# Side-chain substitutions in a minibinder against a bacterial carboxypeptidase regulatory-like domain-containing protein

The target was a bacterial carboxypeptidase regulatory-like domain-containing protein.

Target sequence: MRNARRLCNLAAVIALFAVGTKAQDKKREAQLRTVRGVVTDKSDNALSGSVVFLKNMRTNSVRSSYTDDTGNYRFSGLDPNADYELHAEKDNAKSATRTVSSFDSRKDRNSATLPFP

Starting binder sequence: GLSESEQIDAFGEYLRQNDPEQAEEYAKLTRSQRRVWLRMQMKNLGGGNLRKFERELVEAAARVRAMRAA

Co-folded model of the target and the binder:
């Protein structure tokens, strides 16, 4: 009887730690940023078929996204406290580079147009 | 090394592990478009980032082979 009571208490403590960890992970995911935008040609028309590169300026890690058929790109799951640098490449051409700073707090306004010269 | 076909499949697995939303976009592409993306990814990386990416592709290829063998 005493041994069973101790085992139940230990299992309850372990379960509480596991639940707290899962709740914290879900809260962090809900606070993540999305950056999106369009790649354009020199005439300001949407340009599909590009690869967009996003560099986390704190860690120097690089993610990429292929534009859709309307020239749009999207990156989700981004650290809201990091600054990011973006540019697009197509063939041997490179777009202008843009920065999305951590100071920008509105997720629907976290966008950058990437124009090719 | 990996064949181009193996690299294309490995890159899909790499994205599933590191960027699931981009993995979904990759799955919608033709094989020719997937090749373009992979080549651009490698071209844009240099030095240590490229070596790390190449190691991750080899690991992703091994996972793809393991999943197909099961």
């Amino acid at each position: 009887m005493r041994n069973a009571r101790r085992l139940c208490n230990l299992a309850a403590v372990i379960a509480l730690f596991a639940v707290g960890t899962k709740a914290q992970d879900k809260k962090r995911e809900a606070q993540l940023r999305t950056v999106r935008g369009v790649v354009t040609d020199k005439s300001d028309n949407a340009l599909s078929g590009s690869v967009v590169f996003l560099k986390n300026m704190r860690t120097n890690s690089v993610r990429s996204s292929y534009t859709d058929d309307t020239g749009n790109y999207r990156f989700s799951g981004l650290d809201p406290n990091a600054d990011y640098e973006l540019h697009a490449e197509k063939d041997n051409a490179k777009s202008a580079t843009r920065t999305v700073s951590s100071f920008d707090s509105r997720k629907d306004r976290n966008s950058a147009t990437l124009p090719f010269p | 090394g990996l064949s181009e076909s193996e690299q294309i499949d490995a890159f899909g697995e790499y994205l599933r592990q590191n960027d699931p939303e981009q993995a979904e976009e990759y799955a919608k592409l033709t094989r020719s478009q997937r090749r373009v993306w992979l080549r651009m990814q490698m071209k844009n990386l240099g030095g240590g980032n490229l070596r790390k990416f190449e190691r991750e592709l080899v690991e992703a290829a091994a996972r793809v082979r393991a999943m197909r063998a099961a």

All structures and binding effects described here were predicted by computation, and none was measured experimentally.

## Around target Arg74 and Ser65

The first candidate carried Glu21Thr, in the binder's second helix, and ranked lower than the starting design. Glu21 had formed a salt bridge with target Arg74 and a hydrogen bond to target Ser76. Threonine, short and uncharged, probably could not replace these, although the variant gave no reliable pose in which to check.

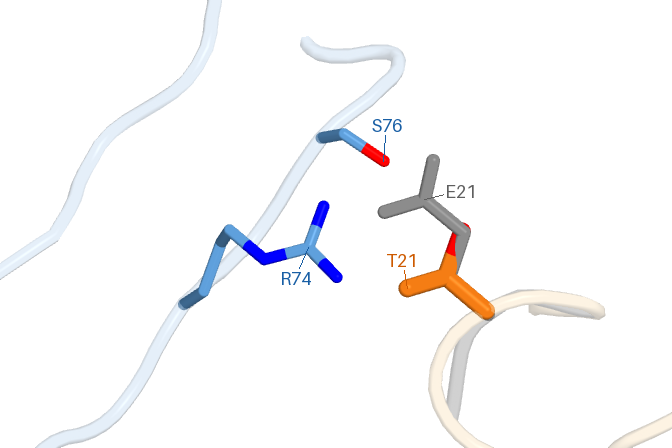
Glu21Thr overlaid on the earlier pose, with the old side chain in gray, the new one in orange, and target Arg74 and Ser76 in blue. Dashes in these pictures mark polar contacts in a single prediction; the text goes by what most predictions agree on, which may be fewer bonds.

With Gln22Tyr, one residue along, predicted affinity fell sharply. Gln22 had rested against target Ser65, hydrogen bonding to it and to the backbone of target Arg74. The variant could not be placed with confidence, which suggested that a rigid aromatic ring fitted poorly where a slender amide had approached the target's strands.

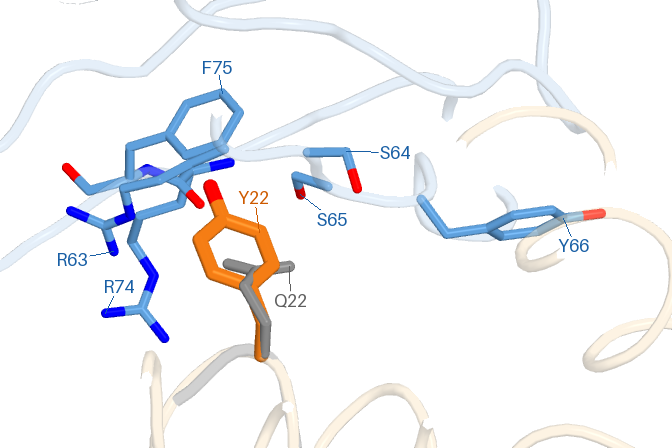
Gln22Tyr overlaid on the earlier pose, near target Ser64, Ser65, Tyr66 and Arg74.

## The third helix and its approach, from target Tyr66 to Glu89

Lys43Arg, in the binder's third helix, was predicted to be advantageous. Lysine had only grazed target Glu89, Asp91 and Asn92, whereas arginine made a salt bridge with Glu89 and hydrogen bonds to Asn92 and the Asp91 backbone. Binder Glu21 also gained a bond to the backbone of target Ser76. Since the charge was unchanged, the benefit probably came from the guanidinium group, which can donate hydrogen bonds in several directions. This became the best design so far.

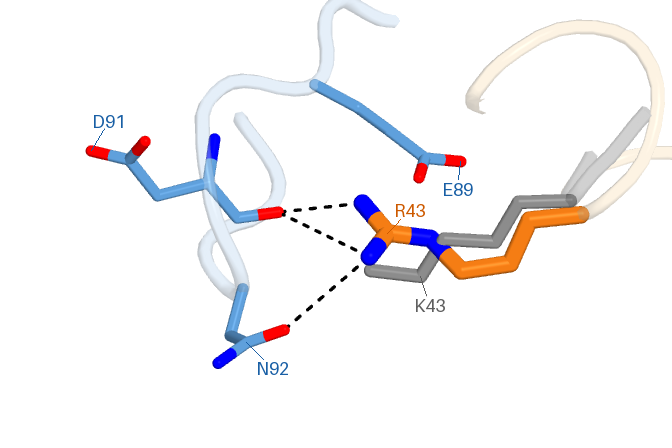
Lys43Arg beside target Glu89, Asp91 and Asn92.

Gln33Lys, earlier in that helix, left predicted affinity about the same and was not kept. Both side chains leaned on target Tyr66, so the contact seemed to depend on their methylene groups more than on the polar tip.

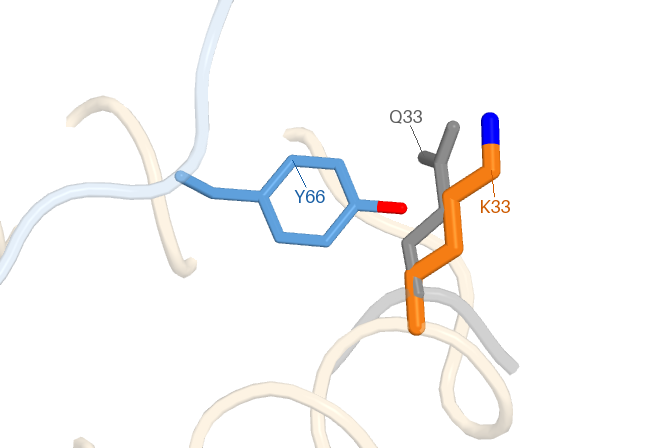
Gln33Lys beside target Tyr66.

The Leu29Phe candidate was expected to be a much weaker binder. Leu29, in the loop leading into the third helix, had also lain against target Tyr66, and with phenylalanine no dependable complex emerged. Hydrophobicity alone was apparently not enough, and the shape of the side chain may have mattered.

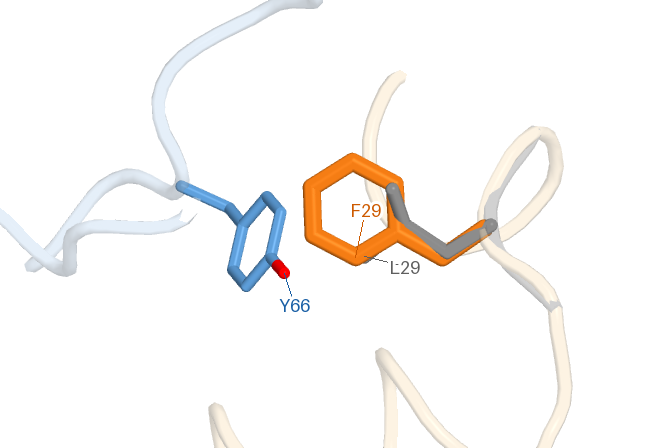
Leu29Phe superimposed on the earlier pose, next to target Tyr66.

Met40Leu, in the third helix, was predicted to be severely damaging. Methionine had stretched across target Val51, Glu89, Lys90 and Asp91, while the leucine variant found no convincing pose. A shorter, branched side chain may have followed that surface less well, at least among the binder residues then around it.

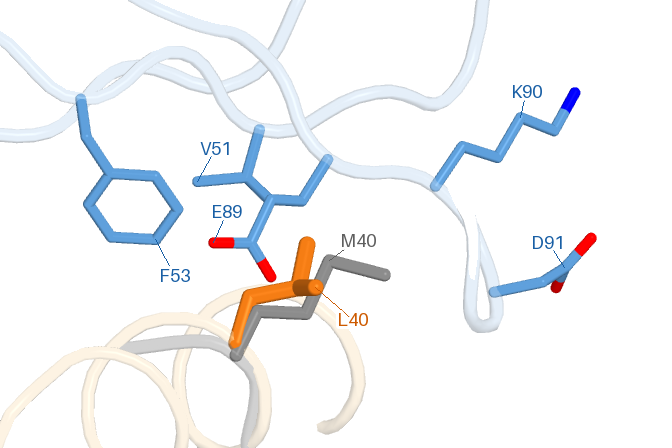
Met40Leu superimposed on the earlier pose, among target Val51, Phe53, Glu89, Lys90 and Asp91.

A helical turn further on, Asn44Ser lowered predicted affinity. Asn44 had sat against target Phe53 and hydrogen bonded to target His87 and Glu89. With serine the binder adopted a different pose, in which residue 44 touched target Lys55 and Asn60 and bonded to Asn60 through its own backbone. Serine was perhaps too short to maintain the original arrangement.

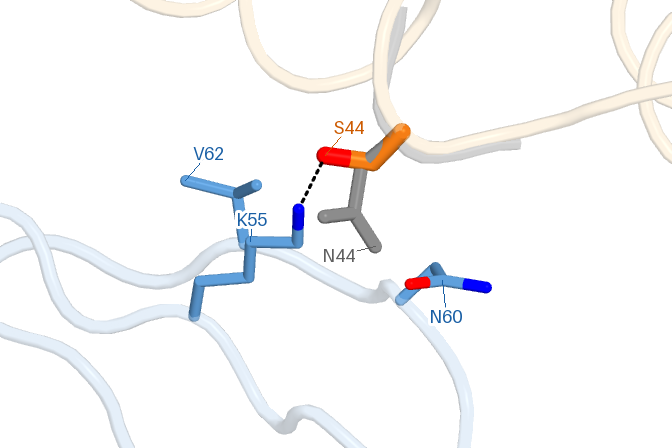
Asn44Ser near target Lys55, Asn60 and Val62, with the old binder overlaid on the new pose.

Glu21Lys/Asn44Tyr also ranked below the best design so far. Lys21 held no persistent contact, giving up glutamate's links to target Arg74 and Ser76, as might be expected of a positive charge facing arginine. The pose changed again, and Tyr44 lay against target Lys55, Asn60 and Val62, with its backbone bonded to Asn60. Either substitution could have caused the decline.

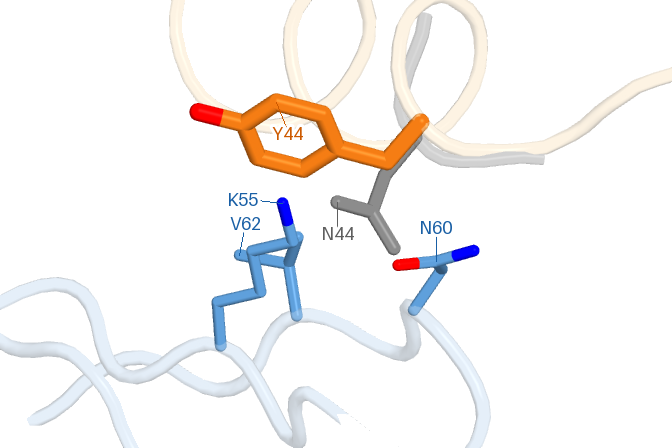
Asn44Tyr near target Lys55, Asn60 and Val62, with the old binder overlaid on the new pose.

For Leu29Met/Lys52Arg, predicted affinity fell steeply, and the binder's placement was uncertain. Lys52, in the binder's fourth helix, had made no lasting contact with the target. Disturbing the fit of Leu29 against target Tyr66 was therefore the likelier cause, though the pair did not establish it.

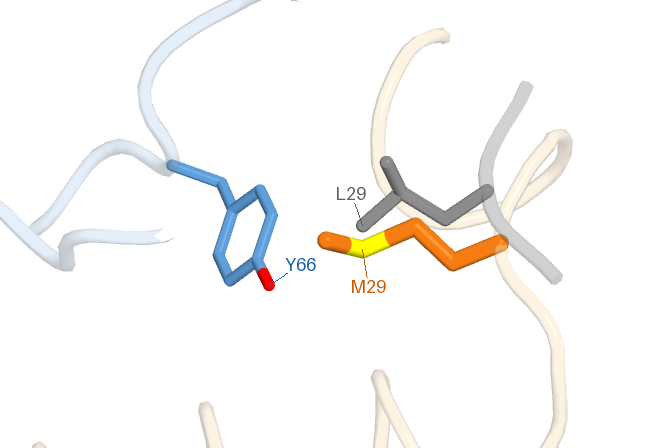
Leu29Met next to target Tyr66.

Arg43Tyr gave what was expected to be a weaker binder. Tyrosine only brushed target Glu89, losing arginine's salt bridge and its hydrogen bonds to the target's Asp91 backbone and Asn92. Binder Met40 also came away from target Lys90 and Asp91. This acidic patch appeared to prefer a positively charged donor to a neutral ring, and Arg43 stayed.

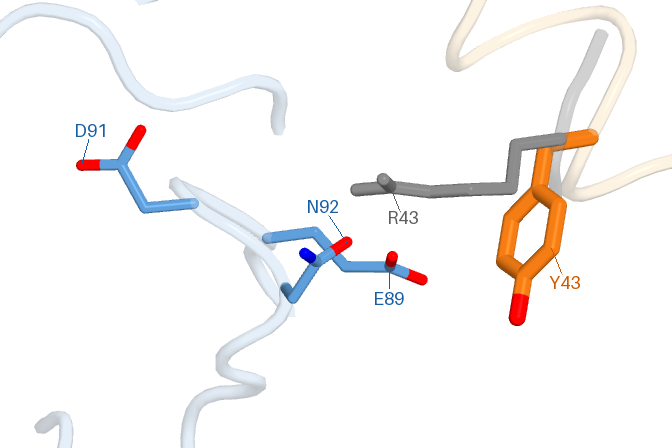
Arg43Tyr beside target Glu89, Asp91 and Asn92.

## Along the target strand from Val62 to Tyr66

Glu25Arg, in the binder's second helix, raised predicted affinity greatly and was carried forward with Arg43. Glu25 had formed a salt bridge with target Arg74; arginine instead hydrogen bonded to the backbones of target Tyr66 and Asn72. The gain could have come from those bonds or from removing a negative charge near target Asp68. In either case, a salt bridge had been no guarantee that a residue suited its surroundings.

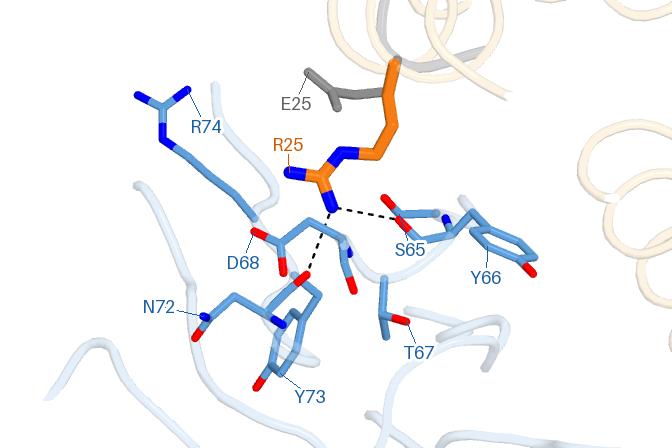
Glu25Arg among target Tyr66, Asp68, Asn72 and Arg74.

The third-helix pair Met40Leu/Gln41His ranked higher and became the best design so far. Leu40 kept methionine's contacts with target Val51 and Glu89 but not Lys90 and Asp91, and His41 preserved glutamine's hydrogen bond to target Ser64. Binder Leu45 now met target Val62, and binder Asn49 bonded to the backbone of target Asn60. Binder Glu21 settled against target Arg74 while losing a salt bridge to target Arg63 and its packing against Ser76, and binder Val36 left target Tyr66.

Met40Leu alone had been predicted to be severely damaging, so its effect evidently depended on context. His41 may have accommodated it, but Arg25 had also arrived in the meantime, and neither member of the pair could be credited separately.

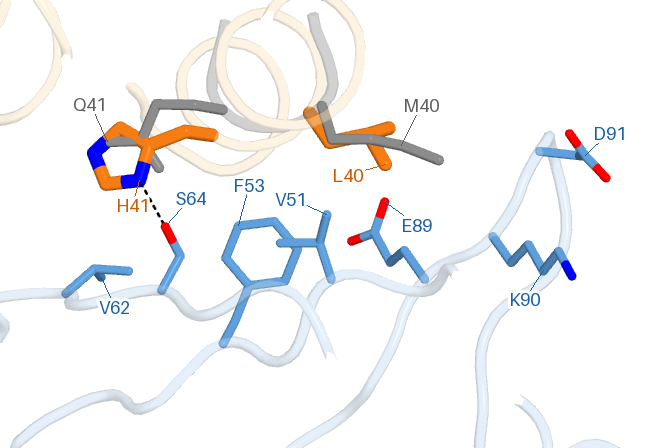
Met40Leu/Gln41His with target Val51, Phe53, Val62, Ser64 and Glu89.

Asp19Val/His41Arg ranked far lower. Asp19, in the loop before the binder's second helix, had made a salt bridge with target Arg63, which valine scarcely reached. Arg41 exchanged the bond to target Ser64 for one to the backbone of target Val62. Binder Glu21 also stopped packing against target Arg74, and binder Arg25 lost its bond to target Asn72. A bulkier residue at 41 may have unsettled the interface, but valine could have contributed too.

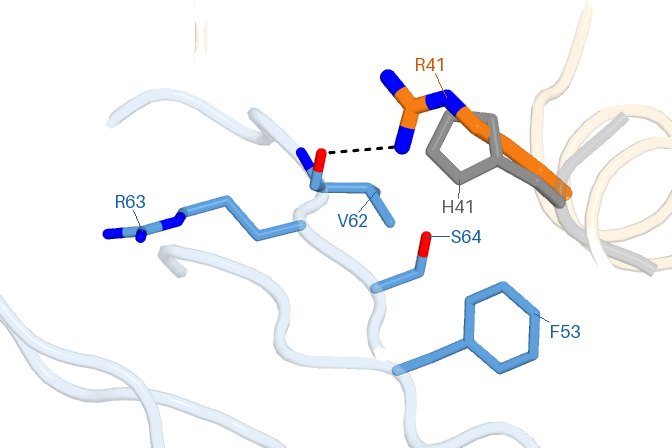
His41Arg near target Phe53, Val62, Arg63 and Ser64.

Asp19Gln on its own was predicted to be tolerated, with no clear gain, and was not retained. Glutamine lay against target Arg63 without a salt bridge. The charge pair thus seemed dispensable, and its loss alone was unlikely to explain the previous candidate.

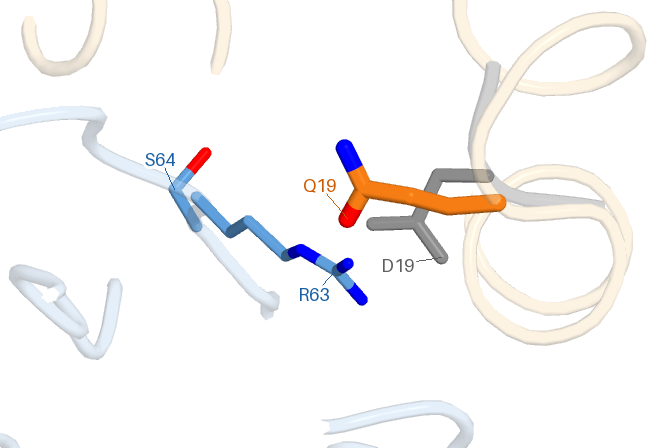
Asp19Gln beside target Arg63 and Ser64.

## The periphery and center of the binding face

Arg51Glu, in the binder's fourth helix, ranked about level with the best design so far and was set aside. Neither residue engaged the target consistently, which probably explained why even a charge reversal mattered so little.

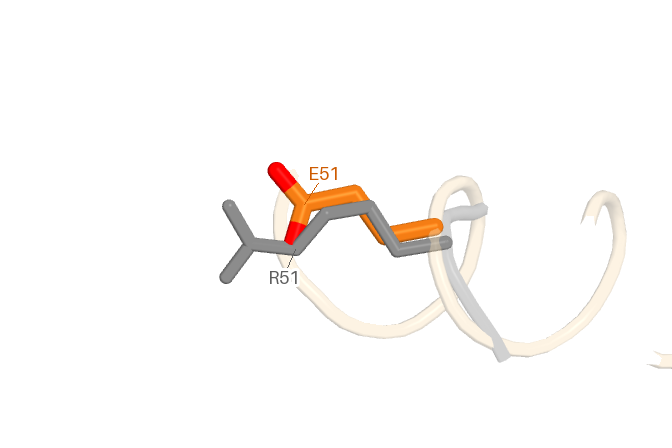
Arg51Glu, with no target residue near enough to be drawn.

Predicted affinity dropped heavily with Trp37Asp. From the middle of the third helix, Trp37 had covered target Val51, Ser64, Ser65 and Tyr66 and hydrogen bonded to Ser64. The variant yielded no trustworthy pose. Aspartate presumably removed most of that packing surface and put a charge where it would be costly to bury.

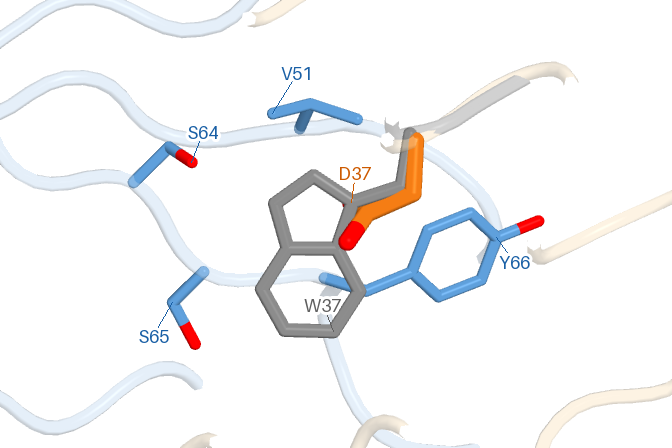
Trp37Asp overlaid on the earlier pose, facing target Val51, Ser64, Ser65 and Tyr66.

Arg25Met made little difference to predicted affinity, and arginine was retained. Methionine gave up the bonds to the backbones of target Tyr66 and Asn72 and rested against target Asp68, while binder Asn44 regained a hydrogen bond to target His87. Arginine's bonds were therefore replaceable, suggesting that much of the earlier gain at this position had come from removing glutamate.

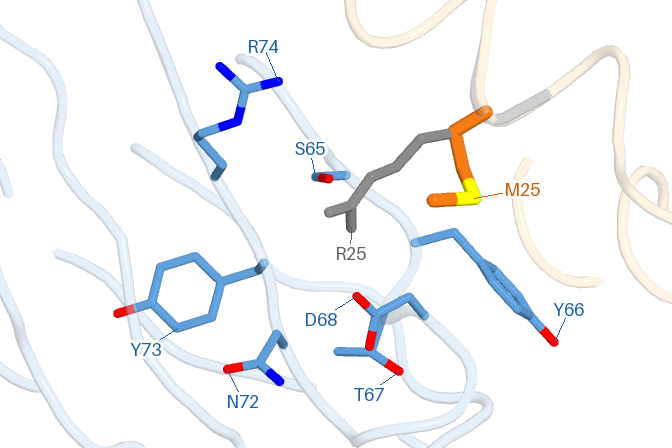
Arg25Met among target Tyr66, Asp68, Asn72 and Arg74.

The Glu21Met/Trp37Thr candidate was expected to bind far more weakly. Met21 still touched target Arg74 but lacked the salt bridge and the hydrogen bonds to target Ser76. Thr37 reached only target Val51, and new packing of binder His41 against target Ser64 did not make up the difference. Both positions had been sensitive on their own, so both substitutions may have contributed.

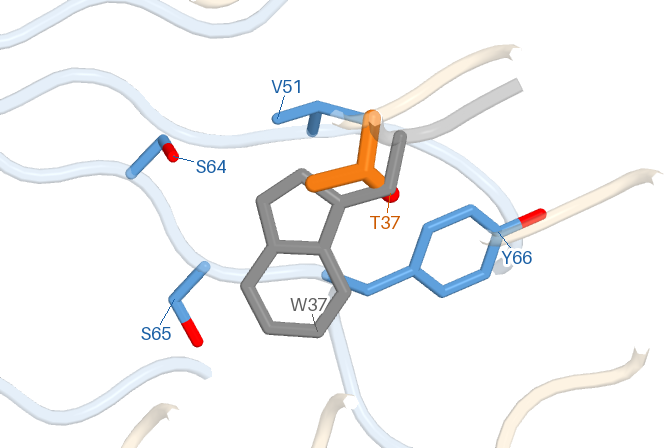
Trp37Thr facing target Val51, Ser64, Ser65 and Tyr66.

Asn44Glu was predicted to be roughly neutral and was not adopted. Glutamate stayed against target Phe53, but the hydrogen bond to target Glu89 gave way to a close approach of like charges. The contacts did not explain why this carried no evident penalty, although the Phe53 contact, lost with serine and tyrosine, may have mattered more.

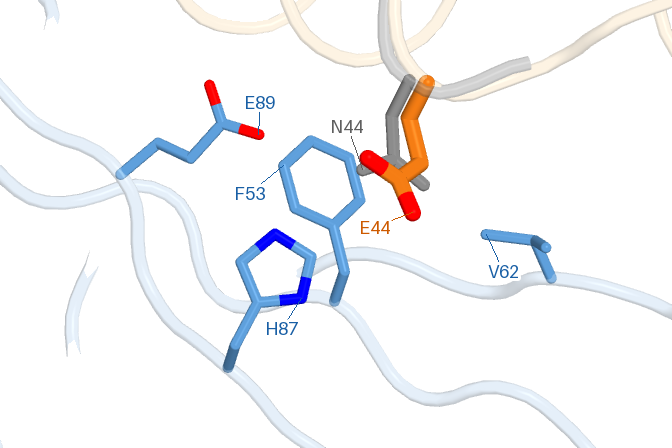
Asn44Glu near target Phe53, Val62, His87 and Glu89.

## The interface as a whole

The best design overall carried Glu25Arg/Met40Leu/Gln41His/Lys43Arg. It ranked far higher than the starting design, and its interface was predicted with confidence.

Final binder sequence: GLSESEQIDAFGEYLRQNDPEQAERYAKLTRSQRRVWLRLHMRNLGGGNLRKFERELVEAAARVRAMRAA

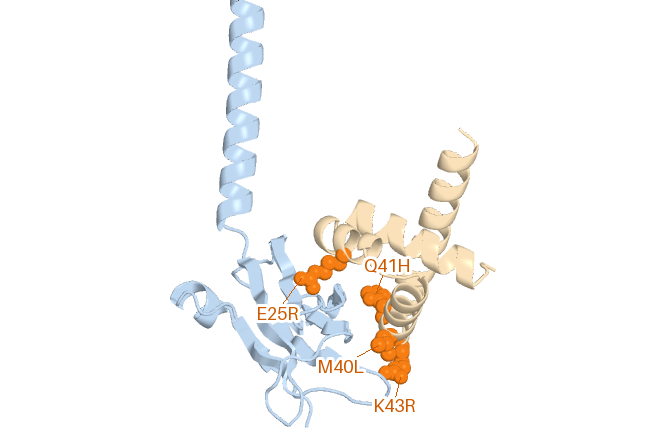
The final complex, with the target in pale blue, the binder in pale orange and the side chains that differ from the start as orange spheres.

At the center, the predictions favored tryptophan at binder position 37, spread over target Val51 and Ser64 to Tyr66, supported by leucine at 29 against target Tyr66 and a slim glutamine at 22 beside target Ser65. On the flanks they favored complementary charges that also made hydrogen bonds: glutamate at 21 for target Arg74 and Ser76, and arginine at 43 for target Glu89 and the Asp91 backbone. Binder position 25 did best with a long, non-acidic side chain, either arginine or methionine, and position 44 with asparagine or glutamate against target Phe53. Leucine at 40 was favored only in the company of binder His41 and Arg25.

Binder positions 19, 33 and 51 each accepted the single substitution tried there. The predictions argued against shrinking Trp37, removing the acid at 21, keeping one at 25, combining valine at 19 with arginine at 41, placing serine at 44, or introducing aromatic rings at 22, 29 or 43.